The starting design is a 79-residue helical minibinder that lays its second helix across a sheet of strands on the Tir chaperone from Pseudomonadota, with its third helix beside an acidic loop. Every structure and outcome here is predicted by a model, and none comes from an experiment.

The target: MKHAETLIAELGEKIGLPNLQLDEEGLCSFDVEEEFMLTLGANNQDEVILFALLPDIQKDKREAGYRLLLQANLLGKGTGDAVLAMTEGDNQPALNSRFSAKSLGVTQLEEKLDTFIKLVKLWRVTIESLNTSQNEGATQLHPSNDEWLRA

The starting design: MTLEELFEFLEKHKRLREHLTAAIIVLEAFIKQDGDEKAGRKKMVEVIKKRLKEFGINMDDLTEEDVKKIVKKLRELGN

Predicted complex (target, then binder):
């Protein structure tokens, strides 16, 4: 049995979510606070994958929005250990993370999951704010470096 | 349910589209990372069947070719 599968199940028991365990295909999905779906997975190389779709960027905001996503990925400044990307086809934004489970304990996995969820919430708010901005999204998108990390 | 009926249902049910899309994306990453394309395609069929059952949809005879059509349709339904 892979260490990632064991860690995820242990975390589920620790936090009172018995459904937090990988299925036969190596996946687990659940809703977070009725706001978004989080998907976890483990591959054959004992890596954990975290994945969440983010809100769509409105058509008139896409140039500024895509630039923001790329700038936030620079050295992990706006993403920490995660990566911002977008889907093929409709270019829907997404946040994802991939890391080895081999040296992780359940406490470290819990910290990575909590951080990922906070980043999803931050980026959901950031994209919604961009979508409703009145041509001033660019100035709001680059205030101080720590403003979007603290939201 | 036929595939055509599923496509009509997908057009109306964004939450199901999101669940399927997330599972497909993660499994496509697994296939690339694990390097076993044949096993990955079989997993994809089983995951899609499970997600559909969670939404009350039974397609026990789903094939790999059907999955290719579903993936294509999900990409087309993006706004």
């Amino acid at each position: 049995m892979k260490h990632a599968e064991t860690l995820i199940a242990e975390l589920g028991e620790k936090i009172g979510l018995p459904n937090l365990q990988l299925d036969e295909e190596g996946l687990c999905s659940f809703d977070v606070e009725e706001e978004f779906m989080l998907t976890l997975g483990a591959n054959n190389q004992d890596e954990v994958i975290l994945f969440a779709l983010l809100p769509d960027i409105q058509k008139d905001k896409r140039e500024a929005g895509y630039r923001l996503l790329l700038q936030a990925n620079l050295l992990g400044k706006g993403t920490g250990d995660a990566v911002l990307a977008m889907t093929e086809g409709d270019n829907q934004p997404a946040l994802n993370s991939r890391f080895s489970a081999k040296s992780l304990g359940v406490t470290q996995l819990e910290e990575k999951l909590d951080t990922f969820i906070k980043l999803v919430k931050l980026w959901r708010v950031t994209i919604e704010s961009l979508n409703t901005s009145q041509n001033e999204g660019a100035t709001q998108l680059h205030p101080s470096n720590d403003e979007w990390l603290r939201a | 349910m036929t595939l055509e009926e599923l496509f009509e249902f997908l057009e109306k049910h964004k939450r199901l589209r999101e669940h399927l899309t997330a599972a497909i994306i993660v499994l496509e990453a697994f296939i690339k990372q694990d390097g076993d394309e044949k096993a990955g395609r079989k997993k994809m069929v089983e995951v899609i069947k499970k997600r559909l059952k969670e939404f009350g949809i039974n397609m026990d005879d789903l094939t790999e070719e059907d999955v290719k059509k579903i993936v294509k349709k999900l990409r087309e339904l993006g706004n």

At the centre, the binder's Ala22, Ile25 and Val26 gather on target Phe51. To one side, binder Glu18 and Thr21 rest on target Leu53. To the other, binder Phe30, Gln33 and Asp34 meet the region around target Asn43. From the third helix, binder Lys43, Glu46 and Val47 lean on target Glu25. All mutations are in the binder, and each variant is built on and compared with the best design so far, which we call the baseline.

We begin with p.Val26Tyr and p.Arg51Thr. Val26 nestles among target Leu27, Thr39 and Phe51, while Arg51 grazes target Asp23, Leu27 and Ser29. The variant is a far poorer predicted binder and cannot be placed reliably on the target. Tyrosine may be too large for the valine's space, though losing the arginine could also matter.

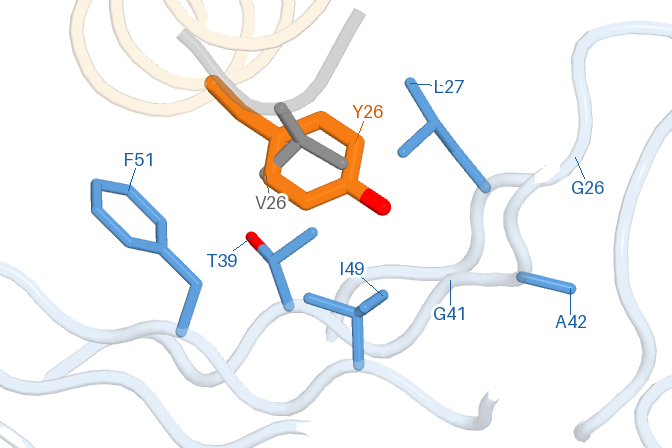
Here p.Val26Tyr is shown near target Leu27, Thr39 and Phe51, with the old side chain gray, the new one orange and target residues blue. These views use one predicted model apiece and draw its polar contacts as dashes; the text goes by what most predictions agree on, which may be fewer bonds.

At the same two positions, with the same starting contacts, we try p.Val26Leu and p.Arg51Val. This scores below the baseline. Leu26 keeps the valine's partners, Val51 makes no lasting contact, and binder Glu18 and Asp34 lose contacts at opposite ends of the helix. Perhaps even one extra carbon disturbs how the helix sits, but the two mutations are not separated.

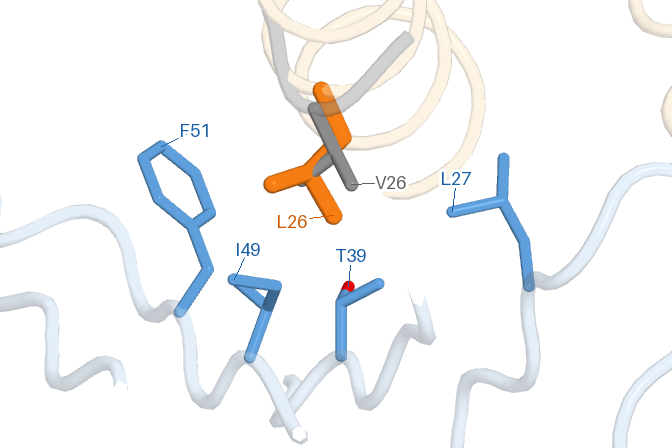
The mutation p.Val26Leu sits among target Leu27, Thr39, Ile49 and Phe51.

Next come p.Ile25Thr and p.Lys50Arg. Ile25 lies against target Phe51 and Thr87, and Lys50 only just reaches target Asp23. The modelled interface improves, and both mutations enter the baseline. Thr25 retains target Phe51, Arg50 forms salt bridges with target Asp23 and Glu25, and binder Arg75 engages target Glu88, although binder Glu28 also nears that like charge. Arginine's broad charged tip plausibly suits the acidic loop, but the threonine may share the credit.

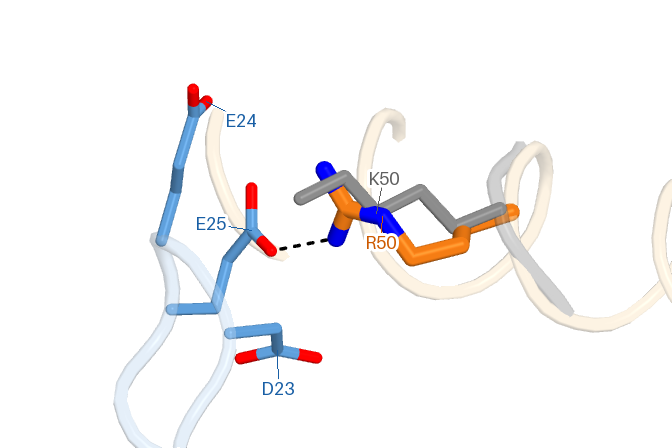
We see p.Lys50Arg beside target Asp23, Glu24 and Glu25.

Now take p.Ala22Met and p.Thr25Leu, at two positions that both touch target Phe51. The pair is predicted to weaken binding. Met22 spreads over target Met37, Leu38, Thr39, Phe51 and Leu53, and Leu25 adds target Thr87, yet binder Thr21 and Val47 lose contacts. The added bulk may prop the binder away from the sheet.

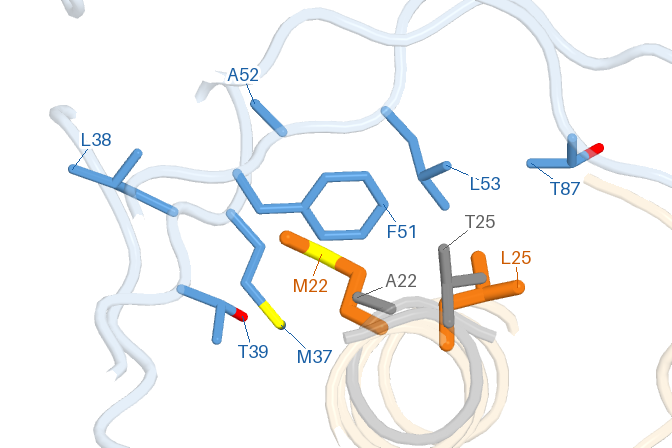
Both p.Ala22Met and p.Thr25Leu appear with target Met37, Phe51, Leu53 and Thr87.

The next variant combines p.Glu18Asn and p.Phe30Arg. Glu18 rests on target Leu53, and Phe30 covers target Leu27, Gly41, Ala42, Asn43 and Ile49. It scores below the baseline. Asn18 keeps its partner, while Arg30 hydrogen bonds to the backbone of target Glu25, Gly26 and Ala42. Those bonds probably fail to repay the lost nonpolar packing.

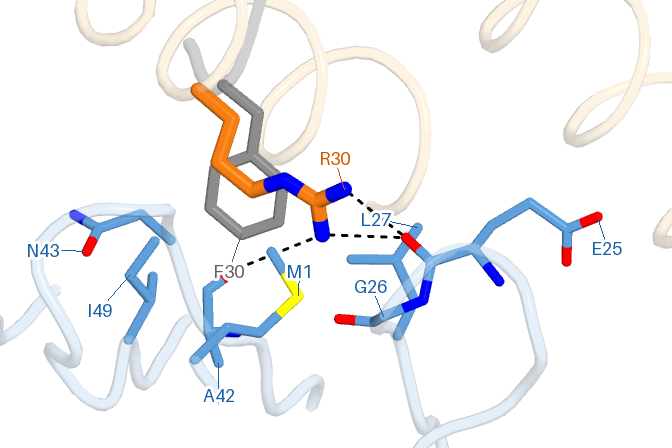
This view shows p.Phe30Arg with target Glu25, Gly26, Ala42 and Asn43.

On its own, p.Glu18Asp shortens the side chain on target Leu53 and keeps its charge. The result is a better predicted binder and becomes the baseline. Asp18 still touches that leucine, binder Leu27 now meets the target's own Leu27, and binder Asp34 shifts its hydrogen bond to the backbone of target Asn44. A shorter side chain may let the helix settle more comfortably.

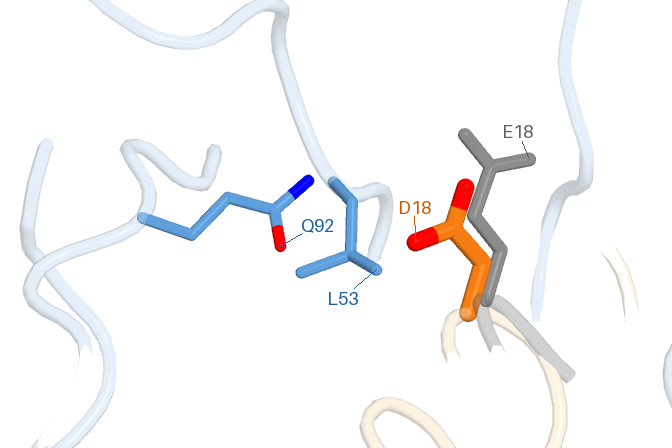
The mutation p.Glu18Asp is drawn with target Leu53 and Gln92.

We turn to p.Ala22Leu and p.Phe30Met, replacing the alanine on target Phe51 and the ring over target Gly41 and Ile49. The modelled interface deteriorates sharply, leaving no dependable bound arrangement to inspect. Crowding at binder position 22 would fit the earlier methionine there, but either mutation could be responsible.

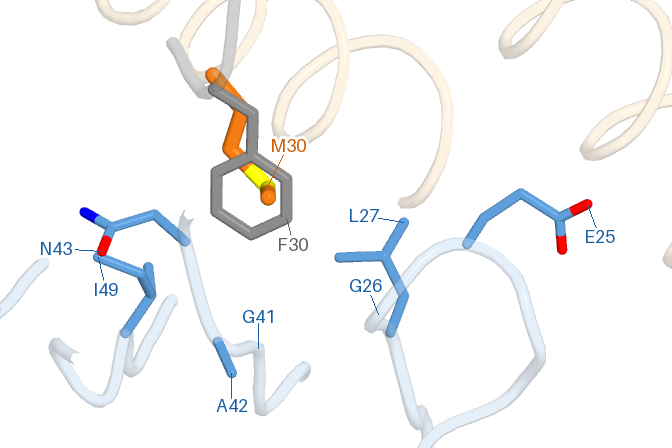
Here p.Phe30Met appears among target Leu27, Gly41, Ala42 and Ile49.

In the fourth helix, p.Arg75Lys changes a residue that touches target Gly89 and holds target Glu88 by a salt bridge and a hydrogen bond to its backbone. The variant scores about level with the baseline, so arginine stays. Lysine keeps the packing and salt bridge without that hydrogen bond, suggesting that the bond adds little.

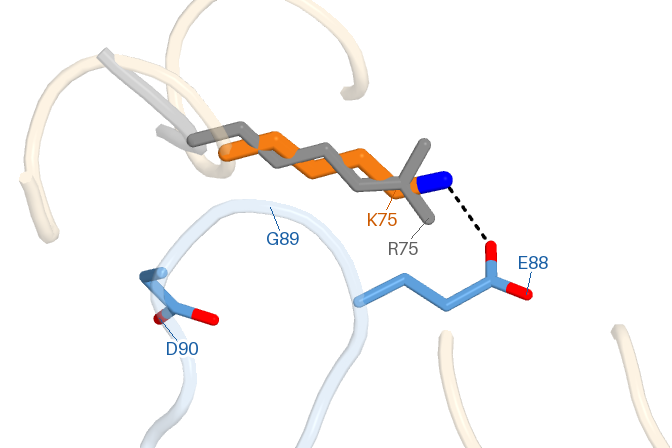
We see p.Arg75Lys beside target Glu88, Gly89 and Asp90.

Consider p.Gln33Phe with p.Lys43Gly. Gln33 hydrogen bonds to target Asn43 and lies against target Arg98, while Lys43 leans on target Glu25. This is a poorer predicted binder. Phe33 touches both of the glutamine's partners but cannot make the hydrogen bond, and Gly43 hardly reaches the target. Either loss could matter, as could glycine's tendency to destabilize helices.

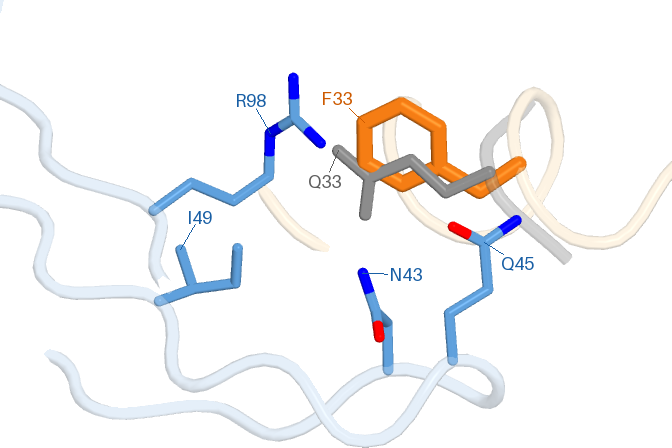
The mutation p.Gln33Phe is shown with target Asn43, Gln45 and Arg98.

With p.Ala22Ile and p.Thr25Glu, we return to two neighbours of target Phe51. The variant scores far below the baseline. Ile22 reaches more of the sheet, but binder Thr21 comes off target Leu53. Glu25 hydrogen bonds to the backbone of target Glu88 while approaching its negative charge. Crowding and repulsion may compound each other here.

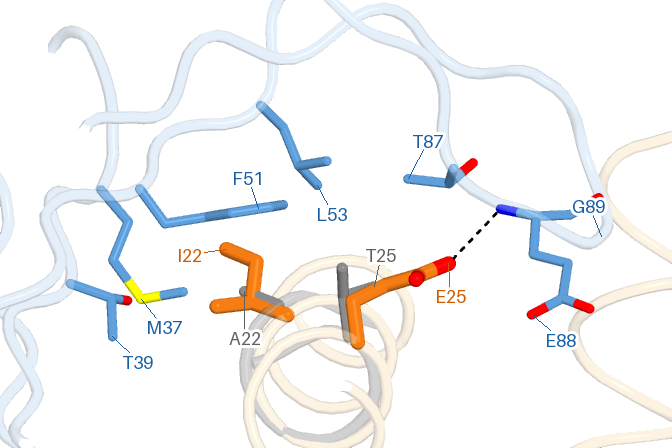
Both p.Ala22Ile and p.Thr25Glu are drawn with target Phe51, Leu53, Thr87 and Glu88.

Next we pair p.Phe30Lys with p.Arg50His. Phe30 covers the patch around target Ile49, and Arg50 bridges target Asp23 and Glu25. The modelled interface deteriorates. Lys30 bonds to the backbone of target Ala42 but leaves target Leu27 and Ile49, and His50 merely brushes target Asp23. The likely cost is the loss of both nonpolar cover and salt bridges.

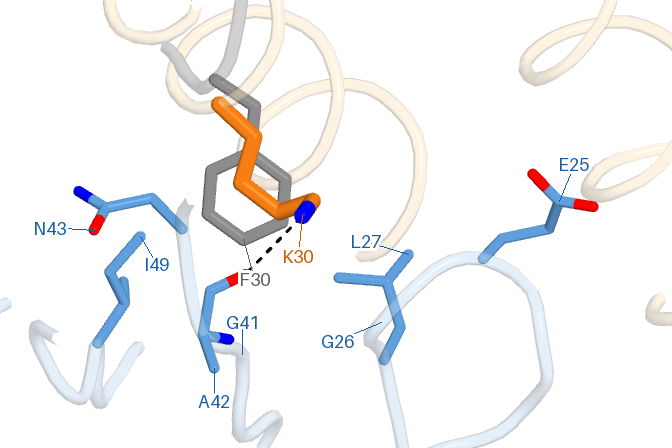
This view places p.Phe30Lys near target Ala42, Asn43 and Ile49.

Then come p.Asp18Glu and p.Leu27Glu, where the old residues touch target Leu53 and Leu27, respectively. Together they are predicted to weaken binding. Both glutamates only skim the surface. The result agrees with the earlier preference for aspartate at binder position 18, and a new negative charge near target Glu25 is probably unwelcome too.

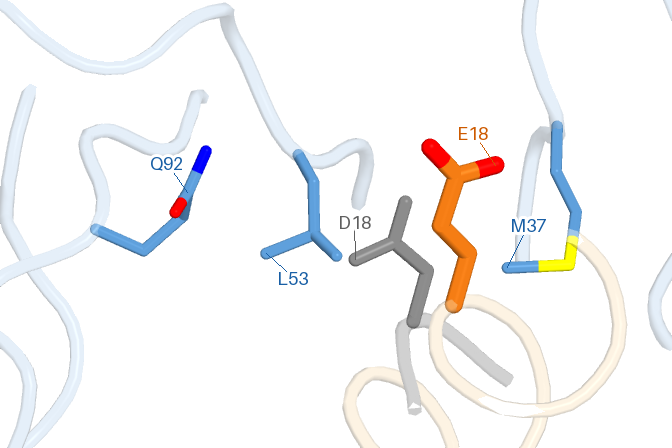
Here p.Asp18Glu appears with target Met37, Leu53 and Gln92.

The single mutation p.Asp18Trp puts a large ring where aspartate meets target Leu53. It scores below the baseline. Tryptophan still touches that leucine, but binder Leu27 and Arg75 lose packing farther away. Once again, a longer side chain here seems to alter how the whole binder sits.

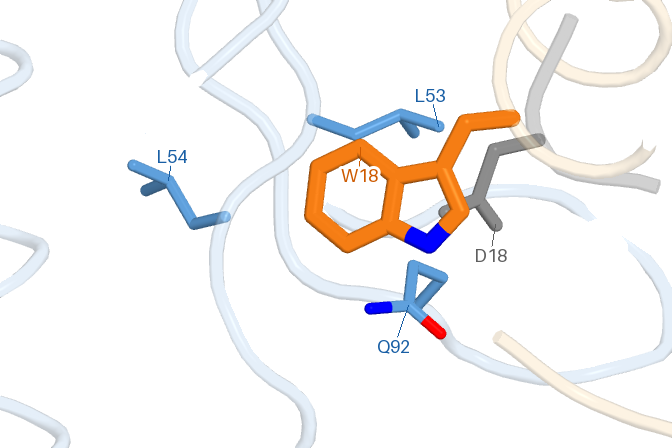
We see p.Asp18Trp near target Leu53, Leu54 and Gln92.

Another single mutation, p.Arg51Ala, trims a side chain with only glancing contacts to target Asp23, Leu27 and Ser29. The variant is a poorer predicted binder. Ala51 has no stable partner, and binder Leu27 and Asp34 lose packing. The arginine evidently contributes despite its light touch, perhaps through longer-range attraction to the acidic loop.

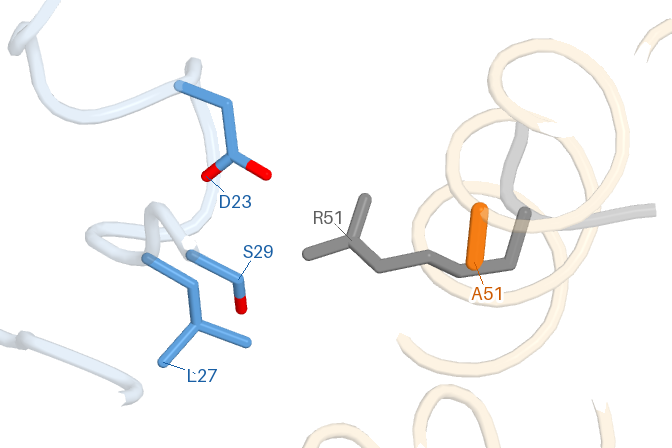
The mutation p.Arg51Ala is drawn with target Asp23, Leu27 and Ser29.

Now we try p.Ala23Ile and p.Glu28Arg. Ala23 grazes target Leu27, and Glu28 sits near the like charge of target Glu88. The modelled interface deteriorates. Ile23 packs against that leucine and Arg28 finds no steady partner, while binder Gln33 loses its hydrogen bond to target Asn43. Extra bulk beneath the helix may outweigh any relief from repulsion.

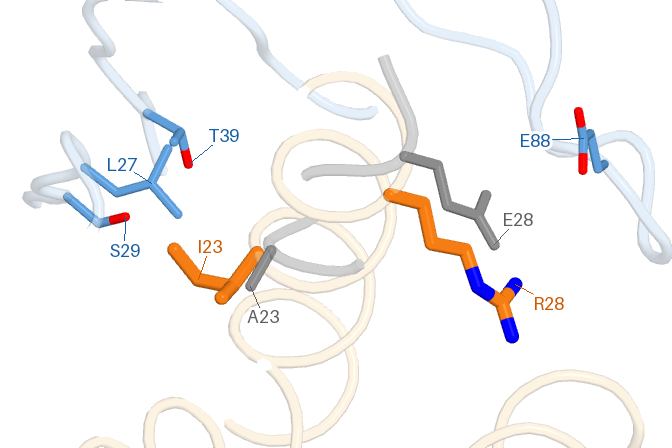
Both p.Ala23Ile and p.Glu28Arg appear with target Leu27, Ser29, Thr39 and Glu88.

The pair p.Thr21Ser and p.Lys43Arg alters residues resting on target Leu53 and Glu25, respectively. Predicted binding is essentially unchanged, and neither is kept. Ser21 nearly loses its partner, while Arg43 hydrogen bonds to the backbone of target Glu25. A loss and a gain may cancel, or both may be unimportant.

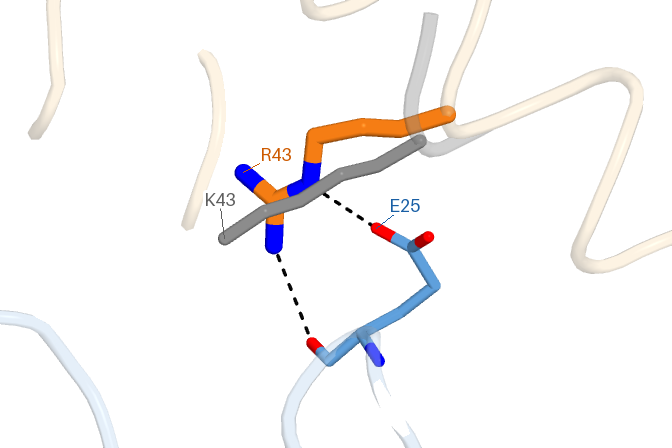
This view shows p.Lys43Arg beside target Glu25.

Next are p.Thr21Ile and p.Phe30Ile, at the threonine on target Leu53 and the ring spanning target Leu27, Gly41, Ala42, Asn43 and Ile49. They are predicted to strengthen binding, and both join the baseline. Ile21 stays on its leucine, and Ile30 keeps all of its patch except target Leu27. Binder Val26 gains contact with target Thr39, and the backbones of binder Asp34 and Arg75 bond to target Asn44 and Asp90. Compact nonpolar side chains may permit a closer fit, though we cannot credit either alone.

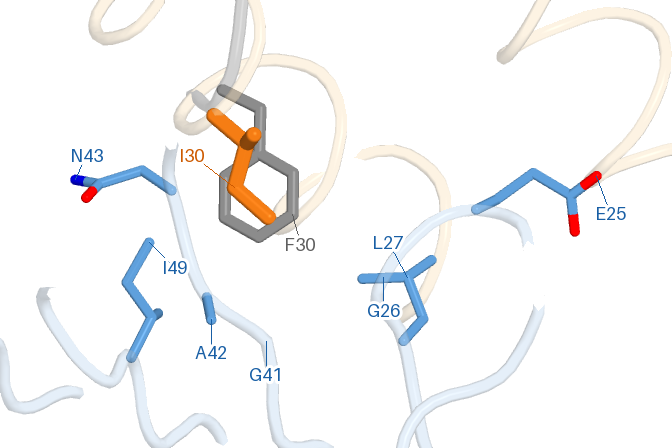
Here p.Phe30Ile sits among target Gly41, Ala42, Asn43 and Ile49.

With p.Leu27Phe, we enlarge a residue that now only brushes target Glu25 and Leu27. The variant scores on a par with the baseline, and leucine remains. The ring packs against both residues, but the two newly gained backbone hydrogen bonds disappear, which may offset the benefit.

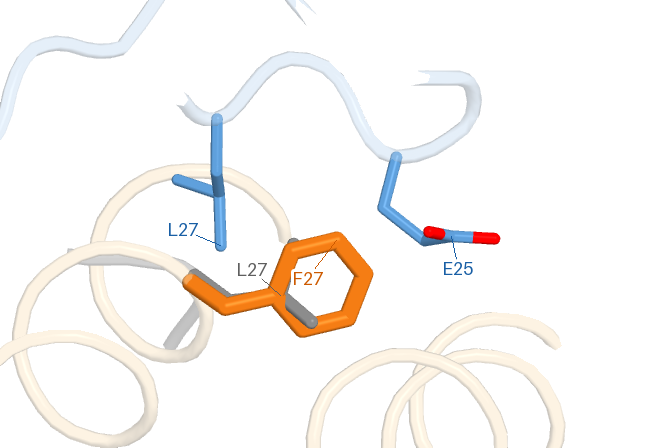
We see p.Leu27Phe next to target Glu25 and Leu27.

Now take p.Gln33Leu and p.Arg50Tyr. Gln33 hydrogen bonds to target Asn43 and Gln45 and touches target Arg98, while Arg50 pairs with target Asp23, Glu24 and Glu25. This is a poorer predicted binder. Leu33 retains only target Arg98, and Tyr50 scarcely reaches target Asp23. Losing polar interactions at both sites is the likely explanation.

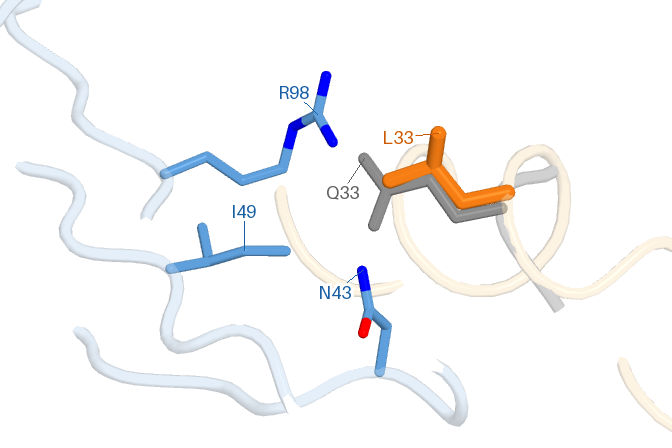
The mutation p.Gln33Leu is shown with target Asn43, Ile49 and Arg98.

The best design overall carries p.Glu18Asp, p.Thr21Ile, p.Ile25Thr, p.Phe30Ile and p.Lys50Arg. It is a far better predicted binder than the start, and its interface is modelled with confidence.

Its sequence: MTLEELFEFLEKHKRLRDHLIAAITVLEAIIKQDGDEKAGRKKMVEVIKRRLKEFGINMDDLTEEDVKKIVKKLRELGN

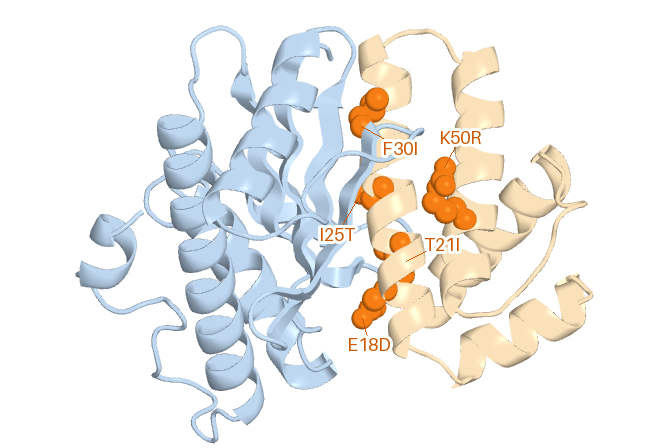
The whole final complex shows the target in pale blue and the binder in pale orange, with side chains that differ from the start as orange spheres.

So what does this target want? The predictions favor a helix lying close to the sheet, with Ala22, Thr25 and Val26 around target Phe51, a short Asp18 and a nonpolar Ile21 on target Leu53, and a compact, branched Ile30 over target Gly41 and Ile49. At the end of that helix, they favor polar residues, Gln33 and Asp34, that hydrogen bond around target Asn43 and Asn44. Along the edges they favor positive charge: binder Arg50 and Arg51 facing the acidic loop at target Asp23, and arginine or lysine at binder position 75 facing target Glu88.

They disfavor extra bulk at binder positions 18, 22, 23 and 26, long flexible side chains at 30, acids at 25 and 27, and removal of the glutamine at 33 or the arginines at 50 and 51. Many of these preferences come from paired mutations and remain inferences. Across the variants, a side chain that touches more of the target often costs contacts elsewhere, and the predictions favor the one that lets the rest of the binder stay seated.